# An antibody Fv against a DUF370 domain-containing protein

The target was a DUF370 domain-containing protein from Natranaerobius: MFVHIGDNIVLPIKEIVGIFDISVLEDKATRDFLKISEEEGFVKNNKYDNRERSFVLTGQNIYFSPITSVTLKKRIEKIYNQQDGDLFEQEEEDEIDNT

The starting Fv, numbered sequentially along each chain: VH: DVQLQESGPGLVKPSQSLSLTCSVTGYSITDGGYWSWIRQFPGNKLEWMGYINSGGSTYFNPSLKSRFSITRDTSKNQFFLKLNSVTTEDTATYYCTRSKREYSQFEFWGQGTSVTVSS VL: DIQLTQTTSSLSASLGDRVTISCRASQDLWYLLNWYQQKPDGTVKLLIYYTYQLKSGVPSRFTASGSGRDYSLAISNLEQEDIATYFCQQGDDYPKTFGGGTKLEIK

The predicted pose of the binder on its target:
């Protein structure tokens, strides 16, 4: 099972360790960890020039995403609980579009 | 809603100490946040001077060295700056501010109070 | 100390124009760049935090972007109330520092 995290990046759900809102960069320890991780080559996509909303931690890598952590978590939940008919298609936030 | 108001003398003589008060309403200074002093020099340059956090810990801009301190009176919901040995270079508008977390933005600002250091 | 440079200290524009104010940092700020508006009476308000997030109550004609060392604030459809000085401020490390400001005038 896979989840799309934006910008043509698709991750195996079983490899996801955590999904974090971009606001956690406010925390110095978290920010320092990410800076070191980038220097060591564990950040596998370029930081976007705009509107990063989350980052996804896997066992070996870190991915930045323009999609909010809330939306990514909902997508994963939906994939695990996929039901015929997609009763919740209207529950996605149309306002998550940047710009 | 959180409001901050600066008060103190508008004129101080060189070599004296500057003391200012920030009065806070709508939020207790012990309930969270980082309470800072920021000054603006003639010509618009802004300088962050330091903070006192909700637990009473302080951190100061190294540029002020040992001249600067921040204290508080939690029973009055006020925090204070003290700047010793002032010179004309300390002439500025002084603001008190609040940020929610240590590295977050300055969300709330006082109106500012003008201080002139002059003979 | 992290230096923030706003190379344009003053600019003039007409009502309805779009203007862009730049801020360049001496190091990567990892999106911890905020924008403030100072009105002529000295009142300071937060406009934008985390590079592009609009403070509640700020008109949507204010936008911003950037990453790394280069950041910008854009104001569309300029109005008379936009006469102010605009400051960037970094939240990455101590001491917290500000840009030199950009004064906007409407002509």
């Amino acid at each position: 099972m896979f989840v799309h995290i934006g910008d043509n990046i698709v991750l195996p759900i079983k490899e996801i360790v955590g999904i974090f809102d971009i606001s956690v960069l406010e925390d110095k320890a978290t920010r320092d960890f990410l800076k070191i991780s980038e220097e060591e080559g564990f950040v596998k996509n370029n930081k976007y020039d705009n509107r990063e909303r989350s980052f996804v931690l896997t066992g070996q890598n870190i991915y930045f995403s323009p999609i909010t952590s809330v939306t990514l978590k909902k997508r994963i939940e939906k994939i695990y609980n996929q039901q015929d008919g997609d009763l919740f298609e209207q529950e996605e936030e149309d306002e998550i579009d940047n710009t | 809603d959180v409001q901050l108001q600066e008060s103190g003398p508008g004129l101080v003589k060189p070599s004296q100490s500057l003391s200012l008060t920030c009065s806070v309403t709508g939020y207790s200074i012990t309930d969270g946040g980082y309470w800072s002093w920021i000054r603006q020099f003639p010509g618009n340059k802004l300088e962050w001077m330091g903070y006192i956090n909700s637990g009473g810990s302080t951190y100061f801009n190294p540029s002020l060295k040992s001249r600067f301190s921040i204290t508080r009176d939690t029973s009055k919901n006020q925090f204070f700056l003290k700047l010793n040995s002032v010179t004309t270079e300390d002439t500025a508008t002084y603001y008190c501010t609040r940020s929610k977390r240590e590295y977050s933005q300055f969300e709330f600002w006082g109106q500012g109070t003008s201080v002139t250091v002059s003979s | 100390d992290i230096q923030l440079t706003q190379t344009t200290s003053s600019l003039s524009a007409s009502l309805g124009d779009r203007v862009t104010i730049s801020c360049r940092a001496s190091q990567d700020l990892w999106y911890l760049l905020n924008w403030y508006q100072q009105k002529p009476d000295g009142t300071v308000k937060l406009l934008i935090y985390y590079t592009y997030q609009l403070k509640s109550g700020v008109p949507s004609r204010f936008t911003a972007s950037g990453s790394g060392r280069d950041y910008s604030l854009a104001i569309s459809n300029l109005e008379q109330e936009d006469i102010a000085t605009y400051f960037c401020q970094q939240g990455d490390d101590y001491p917290k520092t500000f840009g030199g400001g950009t004064k906007l005038e409407i002509k």

Every structure and binding outcome here came from computation, and none was measured.

## CDR-H3 and the light-chain loops

The first step, heavy-chain Tyr103Phe with light-chain Trp30Phe, scored below the starting design. In CDR-H3, Tyr103 had rested against target Lys28, while Trp30 in CDR-L1 had covered target Leu34, Lys35, Glu38 and Lys47. Both replacements trimmed an aromatic side chain and removed a hydrogen-bond donor. The variant could not be placed reliably, and the starting sequence remained the working design.

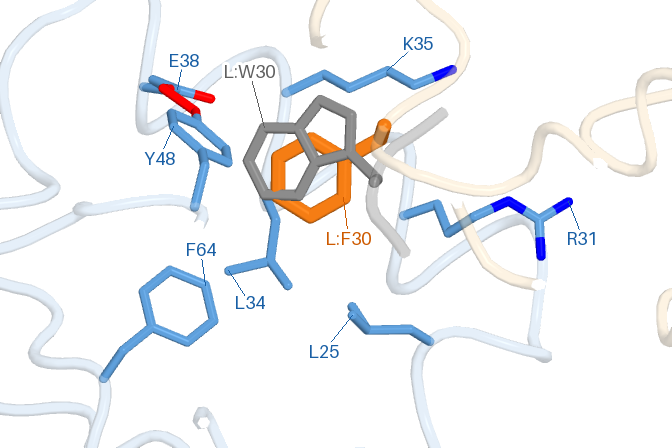
Light-chain Trp30Phe, with the old side chain gray, the new one orange, and target residues including Leu34, Lys35 and Glu38 blue. Dashes in these pictures mark polar contacts in a single prediction; the text follows the consensus of the predictions, so the two can differ.

Light-chain Gln53Met/Asp92Tyr left predicted affinity about level. In CDR-L2, Gln53 had only grazed target Ile22, whereas methionine lay against target Arg53. In CDR-L3, Tyr92 kept the backbone hydrogen bond to target Arg31 and leaned on that residue, but gave up aspartate's salt bridges to Arg31 and Lys35. Gains and losses may have cancelled, and the pair was not kept.

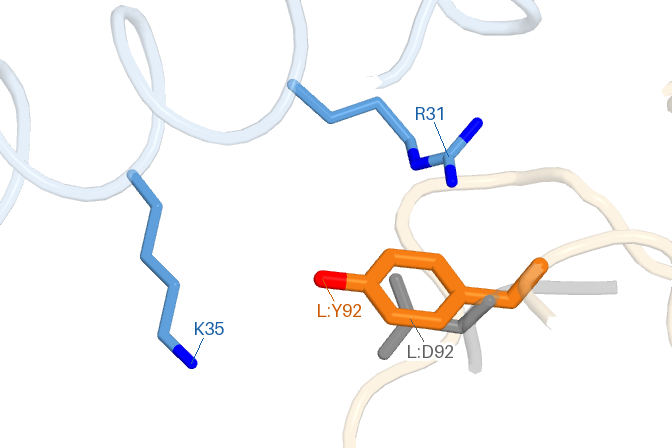
Light-chain Asp92Tyr beside target Arg31 and Lys35.

With light-chain Thr51Ile/Tyr52Ile, the modelled interface improved. Thr51 had made no steady contact, and Tyr52 had touched target Arg51 and hydrogen-bonded to the backbone of Glu52. Both isoleucines now met target Asn50. The pose shifted, and CDR-H3 gained a salt bridge to target Asp27 and hydrogen bonds to Glu26, so the benefit may have come partly from repositioning. This became the working design.

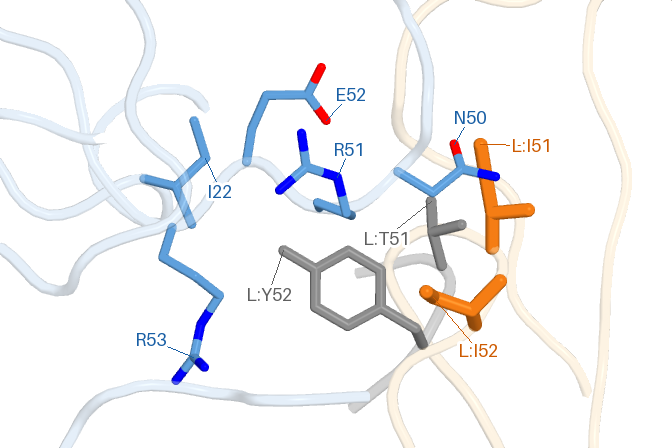
Light-chain Thr51Ile/Tyr52Ile with target Asn50, Arg51 and Glu52.

## CDR-L1 and CDR-L2

Predicted binding was far weaker after light-chain Tyr31Phe/Ile51Ala. Tyr31 had sat against target Leu25 and Glu52, and Ile51 against Asn50. The replacements removed a hydroxyl and most of a branched hydrophobic side chain, but with no dependable pose, neither could be singled out. Both were dropped.

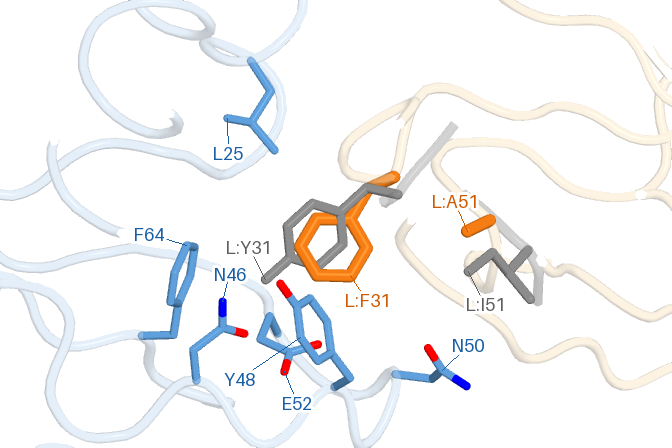
Light-chain Tyr31Phe/Ile51Ala near target Leu25, Asn50 and Glu52.

Light-chain Trp30Ile/Ile52Phe scored far below the working design. Trp30 had spread across Arg31, Leu34 and Lys35 on the target helix and hydrogen-bonded to Glu38, while Ile52 touched target Asn50. Isoleucine offers neither the broad face of an indole nor its NH, a plausible cost at position 30. The variant's placement was uncertain, though, and Phe52 may also have contributed.

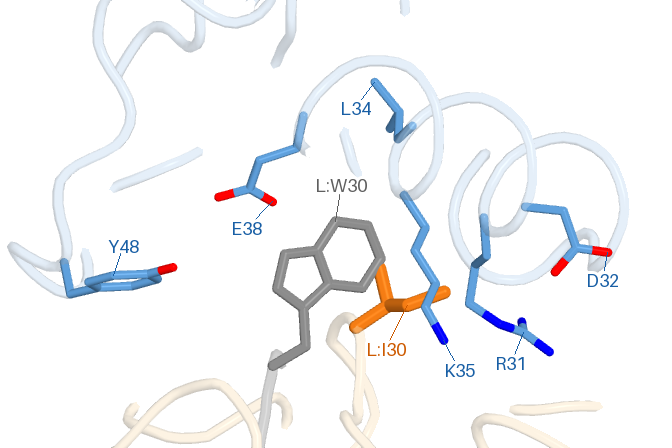
Light-chain Trp30Ile against target Arg31, Leu34, Lys35 and Glu38.

## CDR-H3 at target Glu26

Heavy-chain Tyr103Arg/Ser104Arg made a much poorer predicted binder. Tyr103 had contacted target Glu26, Lys28 and Arg31, and both it and Ser104 had hydrogen-bonded to Glu26, the tyrosine through its backbone. Arginine might seem suited to a glutamate, but these two joined heavy-chain Arg101 near the target's own Lys28 and Arg31. No convincing pose emerged, so crowding and repulsion remained possible explanations only.

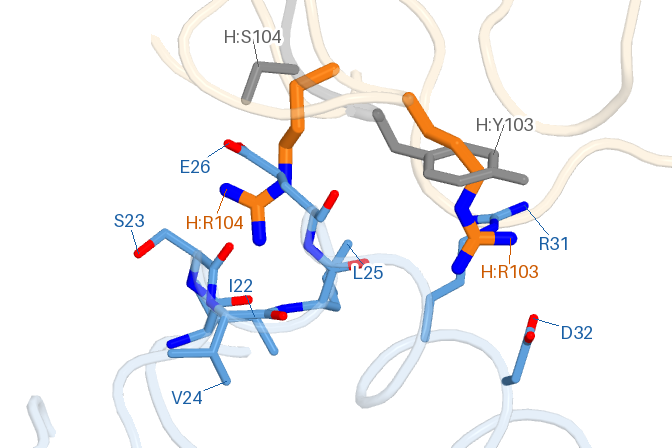
Heavy-chain Tyr103Arg/Ser104Arg laid onto the earlier design's pose, near target Glu26 and Arg31.

## CDR-L3 at target Arg31 and Lys35

Light-chain Gly91Ser/Asp92Tyr raised predicted affinity. Position 91 only brushed target Arg31 before and after. Tyr92 again exchanged a salt bridge for nonpolar contact with Arg31 and kept the backbone hydrogen bond, but this time it also hydrogen-bonded to target Lys35. A tyrosine can lie along an arginine while its hydroxyl reaches a neighboring lysine, which may explain the fit. Light-chain Tyr31 also gained contact with target Ile22 and a hydrogen bond to Glu52. Both replacements entered the working design.

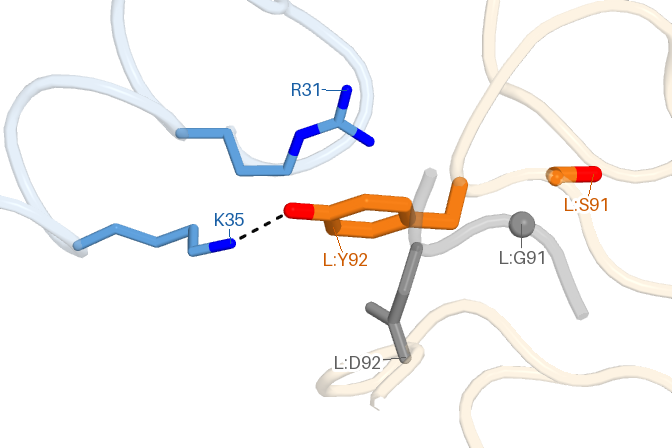
Light-chain Gly91Ser/Asp92Tyr with target Arg31 and Lys35.

The next step, light-chain Gln53Met/Tyr92Asp, sharply weakened predicted binding. Glutamine and methionine both lay against target Arg53. Asp92 recovered the salt bridge to target Arg31 but lost the ring contact and the bond to Lys35, and light-chain Tyr31 lost its recent gains. The contacts pointed toward position 92, although methionine could not be cleared. The working design stood.

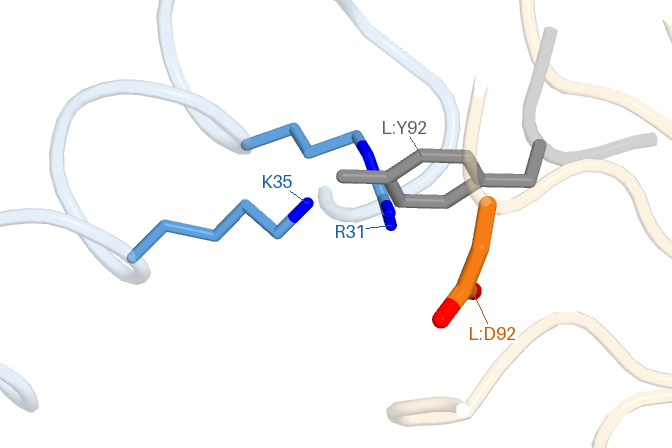
Light-chain Tyr92Asp facing target Arg31 and Lys35.

## The target loop around Tyr48

Light-chain Ile52Tyr/Lys55Gln scored above the working design. Ile52 had touched target Asn50 and Arg51. The returning tyrosine lay against Tyr48 and Arg51 and hydrogen-bonded to the Tyr48 backbone, using both its aromatic and its polar character. Position 55 had no steady contact as either residue, though losing a positive charge could have mattered indirectly.

The pose shifted, giving light-chain Asp28 a salt bridge to target Lys47 and a hydrogen bond to Tyr48, while bringing it near the like-charged Glu38. Tyrosine thus had different partners from those it began with at position 52. The pair was carried forward.

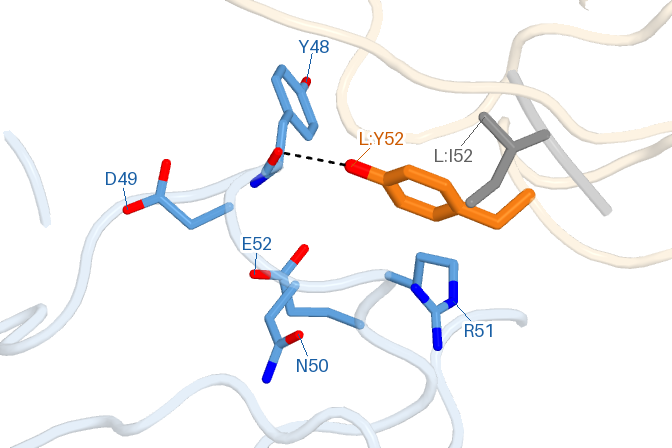
Light-chain Ile52Tyr beside target Tyr48, Asn50 and Arg51.

Under light-chain Tyr31His/Tyr52Leu, the modelled interface deteriorated greatly. Tyr31 had been nestled among target Ile22, Leu25, Lys47, Tyr48, Glu52 and Phe64, with a hydrogen bond to Glu52 and a backbone bond to Tyr48. In the shifted pose, the smaller histidine retained only contact with Tyr48. Leu52 left Tyr48 and Arg51 for Asn50. Loss of this broad footprint probably contributed, and both tyrosines stayed.

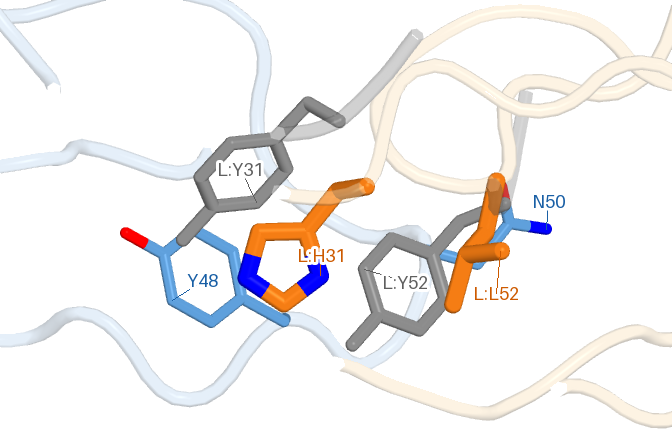
Light-chain Tyr31His/Tyr52Leu near target Tyr48 and Asn50, with the old binder laid onto the new pose.

Light-chain Tyr31Phe/Tyr52Glu scored about the same as the working design. Phe31 retained only target Leu25 and Tyr48, and Glu52 of the binder found no steady partner. The Fv moved, and heavy-chain Tyr34 and Glu102 met target Glu26 while heavy-chain Arg101 lost its salt bridge there. The contacts did not clearly explain the tie, but the two tyrosines were evidently dispensable in this other pose. The pair was not adopted.

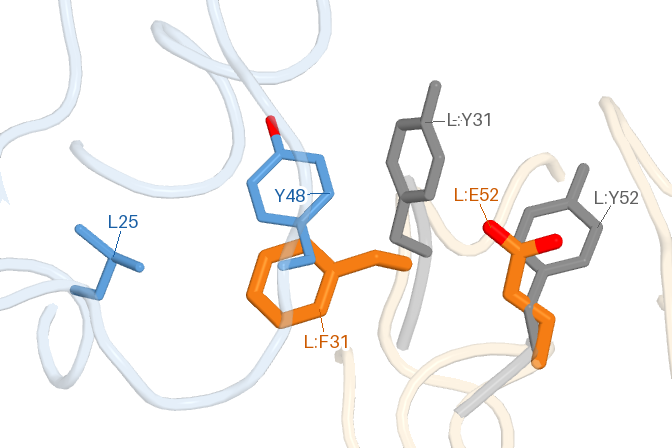
Light-chain Tyr31Phe/Tyr52Glu near target Leu25 and Tyr48, with the old binder laid onto the new pose.

## The target helices and the adjoining loop

Predicted affinity fell steeply with light-chain Ser91Gly/Tyr92Asp, which restored the original CDR-L3. Ser91 had no steady contact, and glycine only skimmed target Arg31. Asp92 held the backbone hydrogen bond to Arg31 but formed no salt bridge to make up for the lost ring contact and Lys35 bond. Light-chain Asp28 also lost target Lys47 and Tyr48. This supported keeping Ser91 and Tyr92 together, without separating their contributions.

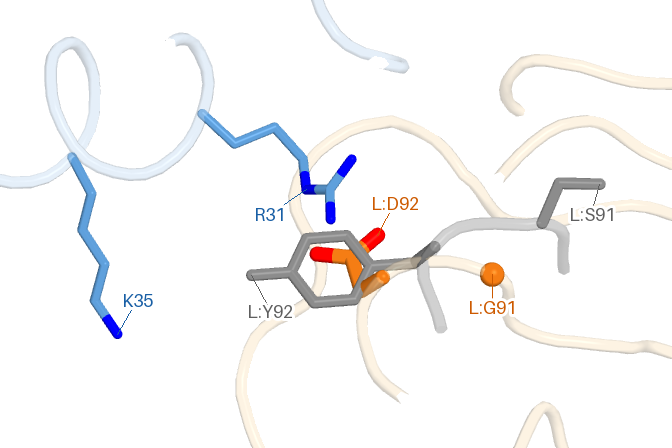
Light-chain Ser91Gly/Tyr92Asp with target Arg31 and Lys35.

Light-chain Leu32Gln/Tyr52Trp was a far poorer predicted binder. Leu32, in CDR-L1, had fitted against target Leu25, Glu26 and Arg31, whereas glutamine made only a hydrogen bond to the Leu25 backbone. Trp52 left target Tyr48 for Asn50, Arg51 and Arg53, hydrogen-bonding to the Asn50 backbone. The new bonds apparently did not repay the lost contacts, and neither replacement was retained.

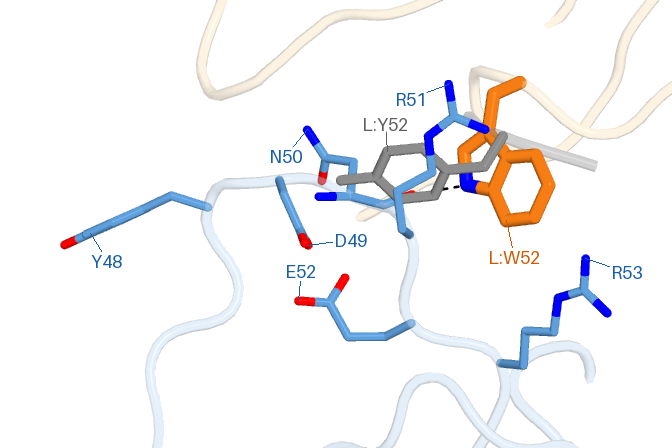
Light-chain Tyr52Trp among target Tyr48, Asn50, Arg51 and Arg53.

Combining heavy-chain Tyr103Phe with light-chain Leu32Phe gave much weaker predicted binding. Position 103 moved from target Glu26 to Lys28 and Arg31. Phe32 kept target Leu25 and Arg31 but lost Glu26, and the salt bridge from heavy-chain Arg101 to Glu26 gave way to simple contact. Two hydrophobic replacements seemed to have disturbed the arrangement around that glutamate, so the working design was unchanged.

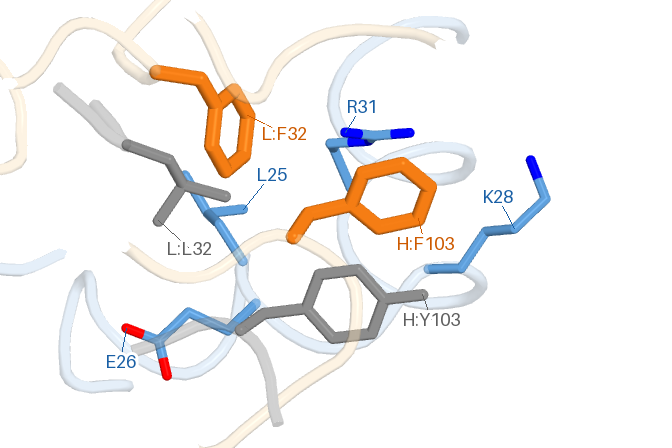
Heavy-chain Tyr103Phe and light-chain Leu32Phe around target Leu25, Glu26, Lys28 and Arg31.

After light-chain Leu32Met/Tyr50Thr, the modelled interface deteriorated markedly. Methionine preserved contact with target Leu25 and Glu26 but not Arg31. Tyr50, in CDR-L2, had covered target Ile22 and Ser23 and hydrogen-bonded to Glu26. Threonine, whose hydroxyl has a much shorter reach, touched only Ser23. The pose also shifted, breaking the bonds from light-chain Asp28 to the target loop, and the pair was discarded.

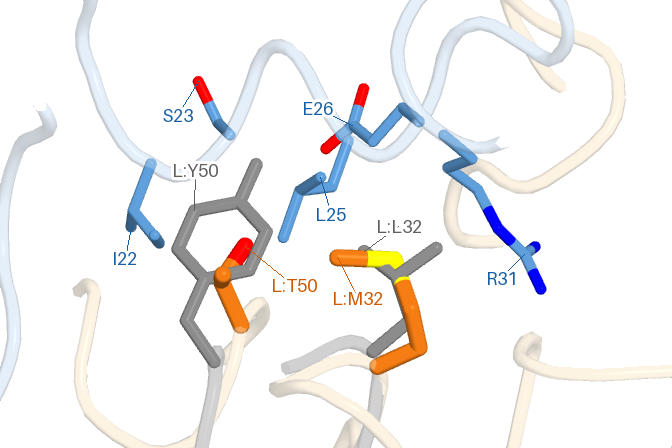
Light-chain Leu32Met/Tyr50Thr with target Ile22, Ser23, Leu25, Glu26 and Arg31.

Light-chain Tyr31Gln/Tyr52Phe scored well below the working design, by a large margin. Glutamine removed the ring that had spanned target Leu25, Tyr48 and their neighbors. Phenylalanine kept a ring at position 52 but lacked the hydroxyl available for bonding to the target backbone. Without a trustworthy pose, these remained likely costs that could not be confirmed.

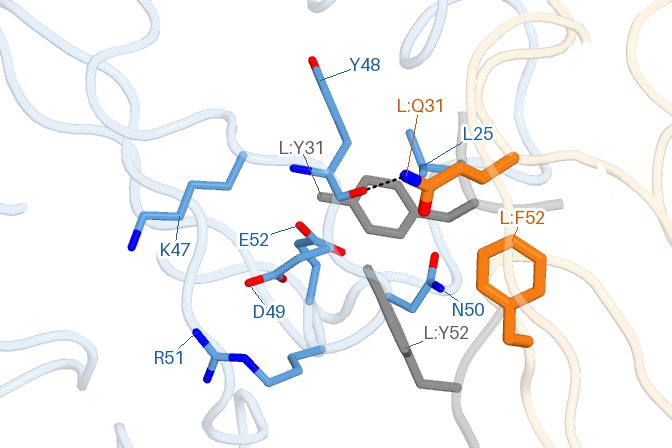
Light-chain Tyr31Gln/Tyr52Phe near target Leu25, Tyr48, Arg51 and Glu52.

With heavy-chain Tyr103His and light-chain Leu32Gly, predicted affinity fell a long way. Tyr103 had rested on target Glu26, and Leu32 on Leu25, Glu26 and Arg31. Glycine removed the leucine side chain entirely and may have loosened the loop, while histidine offered a smaller ring. The binder could not be positioned with confidence, and neither replacement was kept.

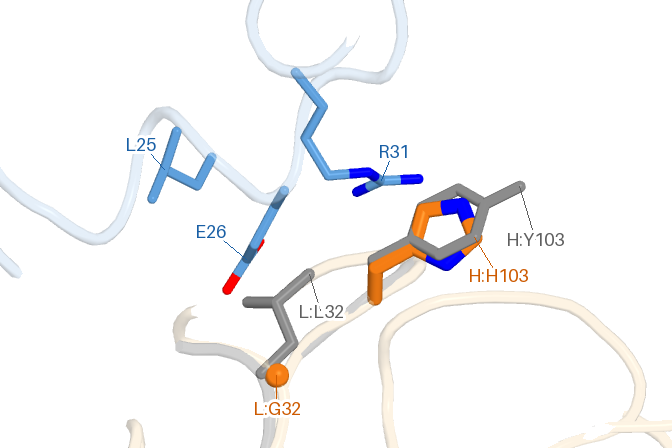
Heavy-chain Tyr103His and light-chain Leu32Gly laid onto the earlier design's pose, near target Leu25, Glu26 and Arg31.

## What the target wants from a binder

The best design carried light-chain Thr51Ile/Lys55Gln/Gly91Ser/Asp92Tyr, with position 52 back at tyrosine. It was a far better predicted binder than the start, and its modelled interface was moderately confident.

Its sequence was: VH: DVQLQESGPGLVKPSQSLSLTCSVTGYSITDGGYWSWIRQFPGNKLEWMGYINSGGSTYFNPSLKSRFSITRDTSKNQFFLKLNSVTTEDTATYYCTRSKREYSQFEFWGQGTSVTVSS VL: DIQLTQTTSSLSASLGDRVTISCRASQDLWYLLNWYQQKPDGTVKLLIYYIYQLQSGVPSRFTASGSGRDYSLAISNLEQEDIATYFCQQSYDYPKTFGGGTKLEIK

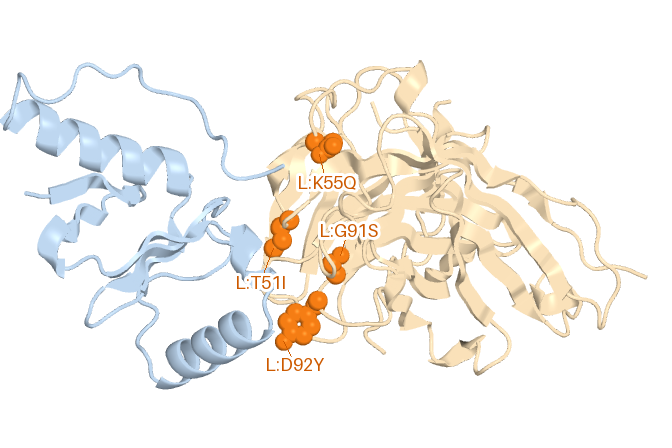
The final complex, with the target pale blue, the binder pale orange, and side chains that differ from the start as orange spheres.

The predictions favored an interface carried mostly by the light chain. Along the target helices, they favored broad aromatic side chains with a polar group: light-chain Trp30 over target Leu34, Lys35 and Glu38, and light-chain Tyr92 against Arg31 with a hydrogen bond to Lys35. Light-chain Leu32 supplied a compact hydrophobic contact among target Leu25, Glu26 and Arg31. Target Glu26 also received a hydrogen bond from light-chain Tyr50, a salt bridge from heavy-chain Arg101 and contact from heavy-chain Tyr103.

At the target loop, the favored arrangement gathered light-chain Tyr31, Ile51 and Tyr52 around Tyr48, with light-chain Asp28 pairing with Lys47. Tyr31 reached most widely, although Phe31 with a glutamate at light-chain 52 did as well in another pose.

The predictions disfavored shrinking light-chain Trp30, Tyr50 or Ile51, replacing light-chain Leu32 or heavy-chain Tyr103, putting histidine or glutamine at light-chain 31, and adding paired arginines to CDR-H3. Returning to aspartate at light-chain 92 also fared poorly, despite its complementary charge. Because every step changed two residues, these were preferences for combinations, and they depended on the pose.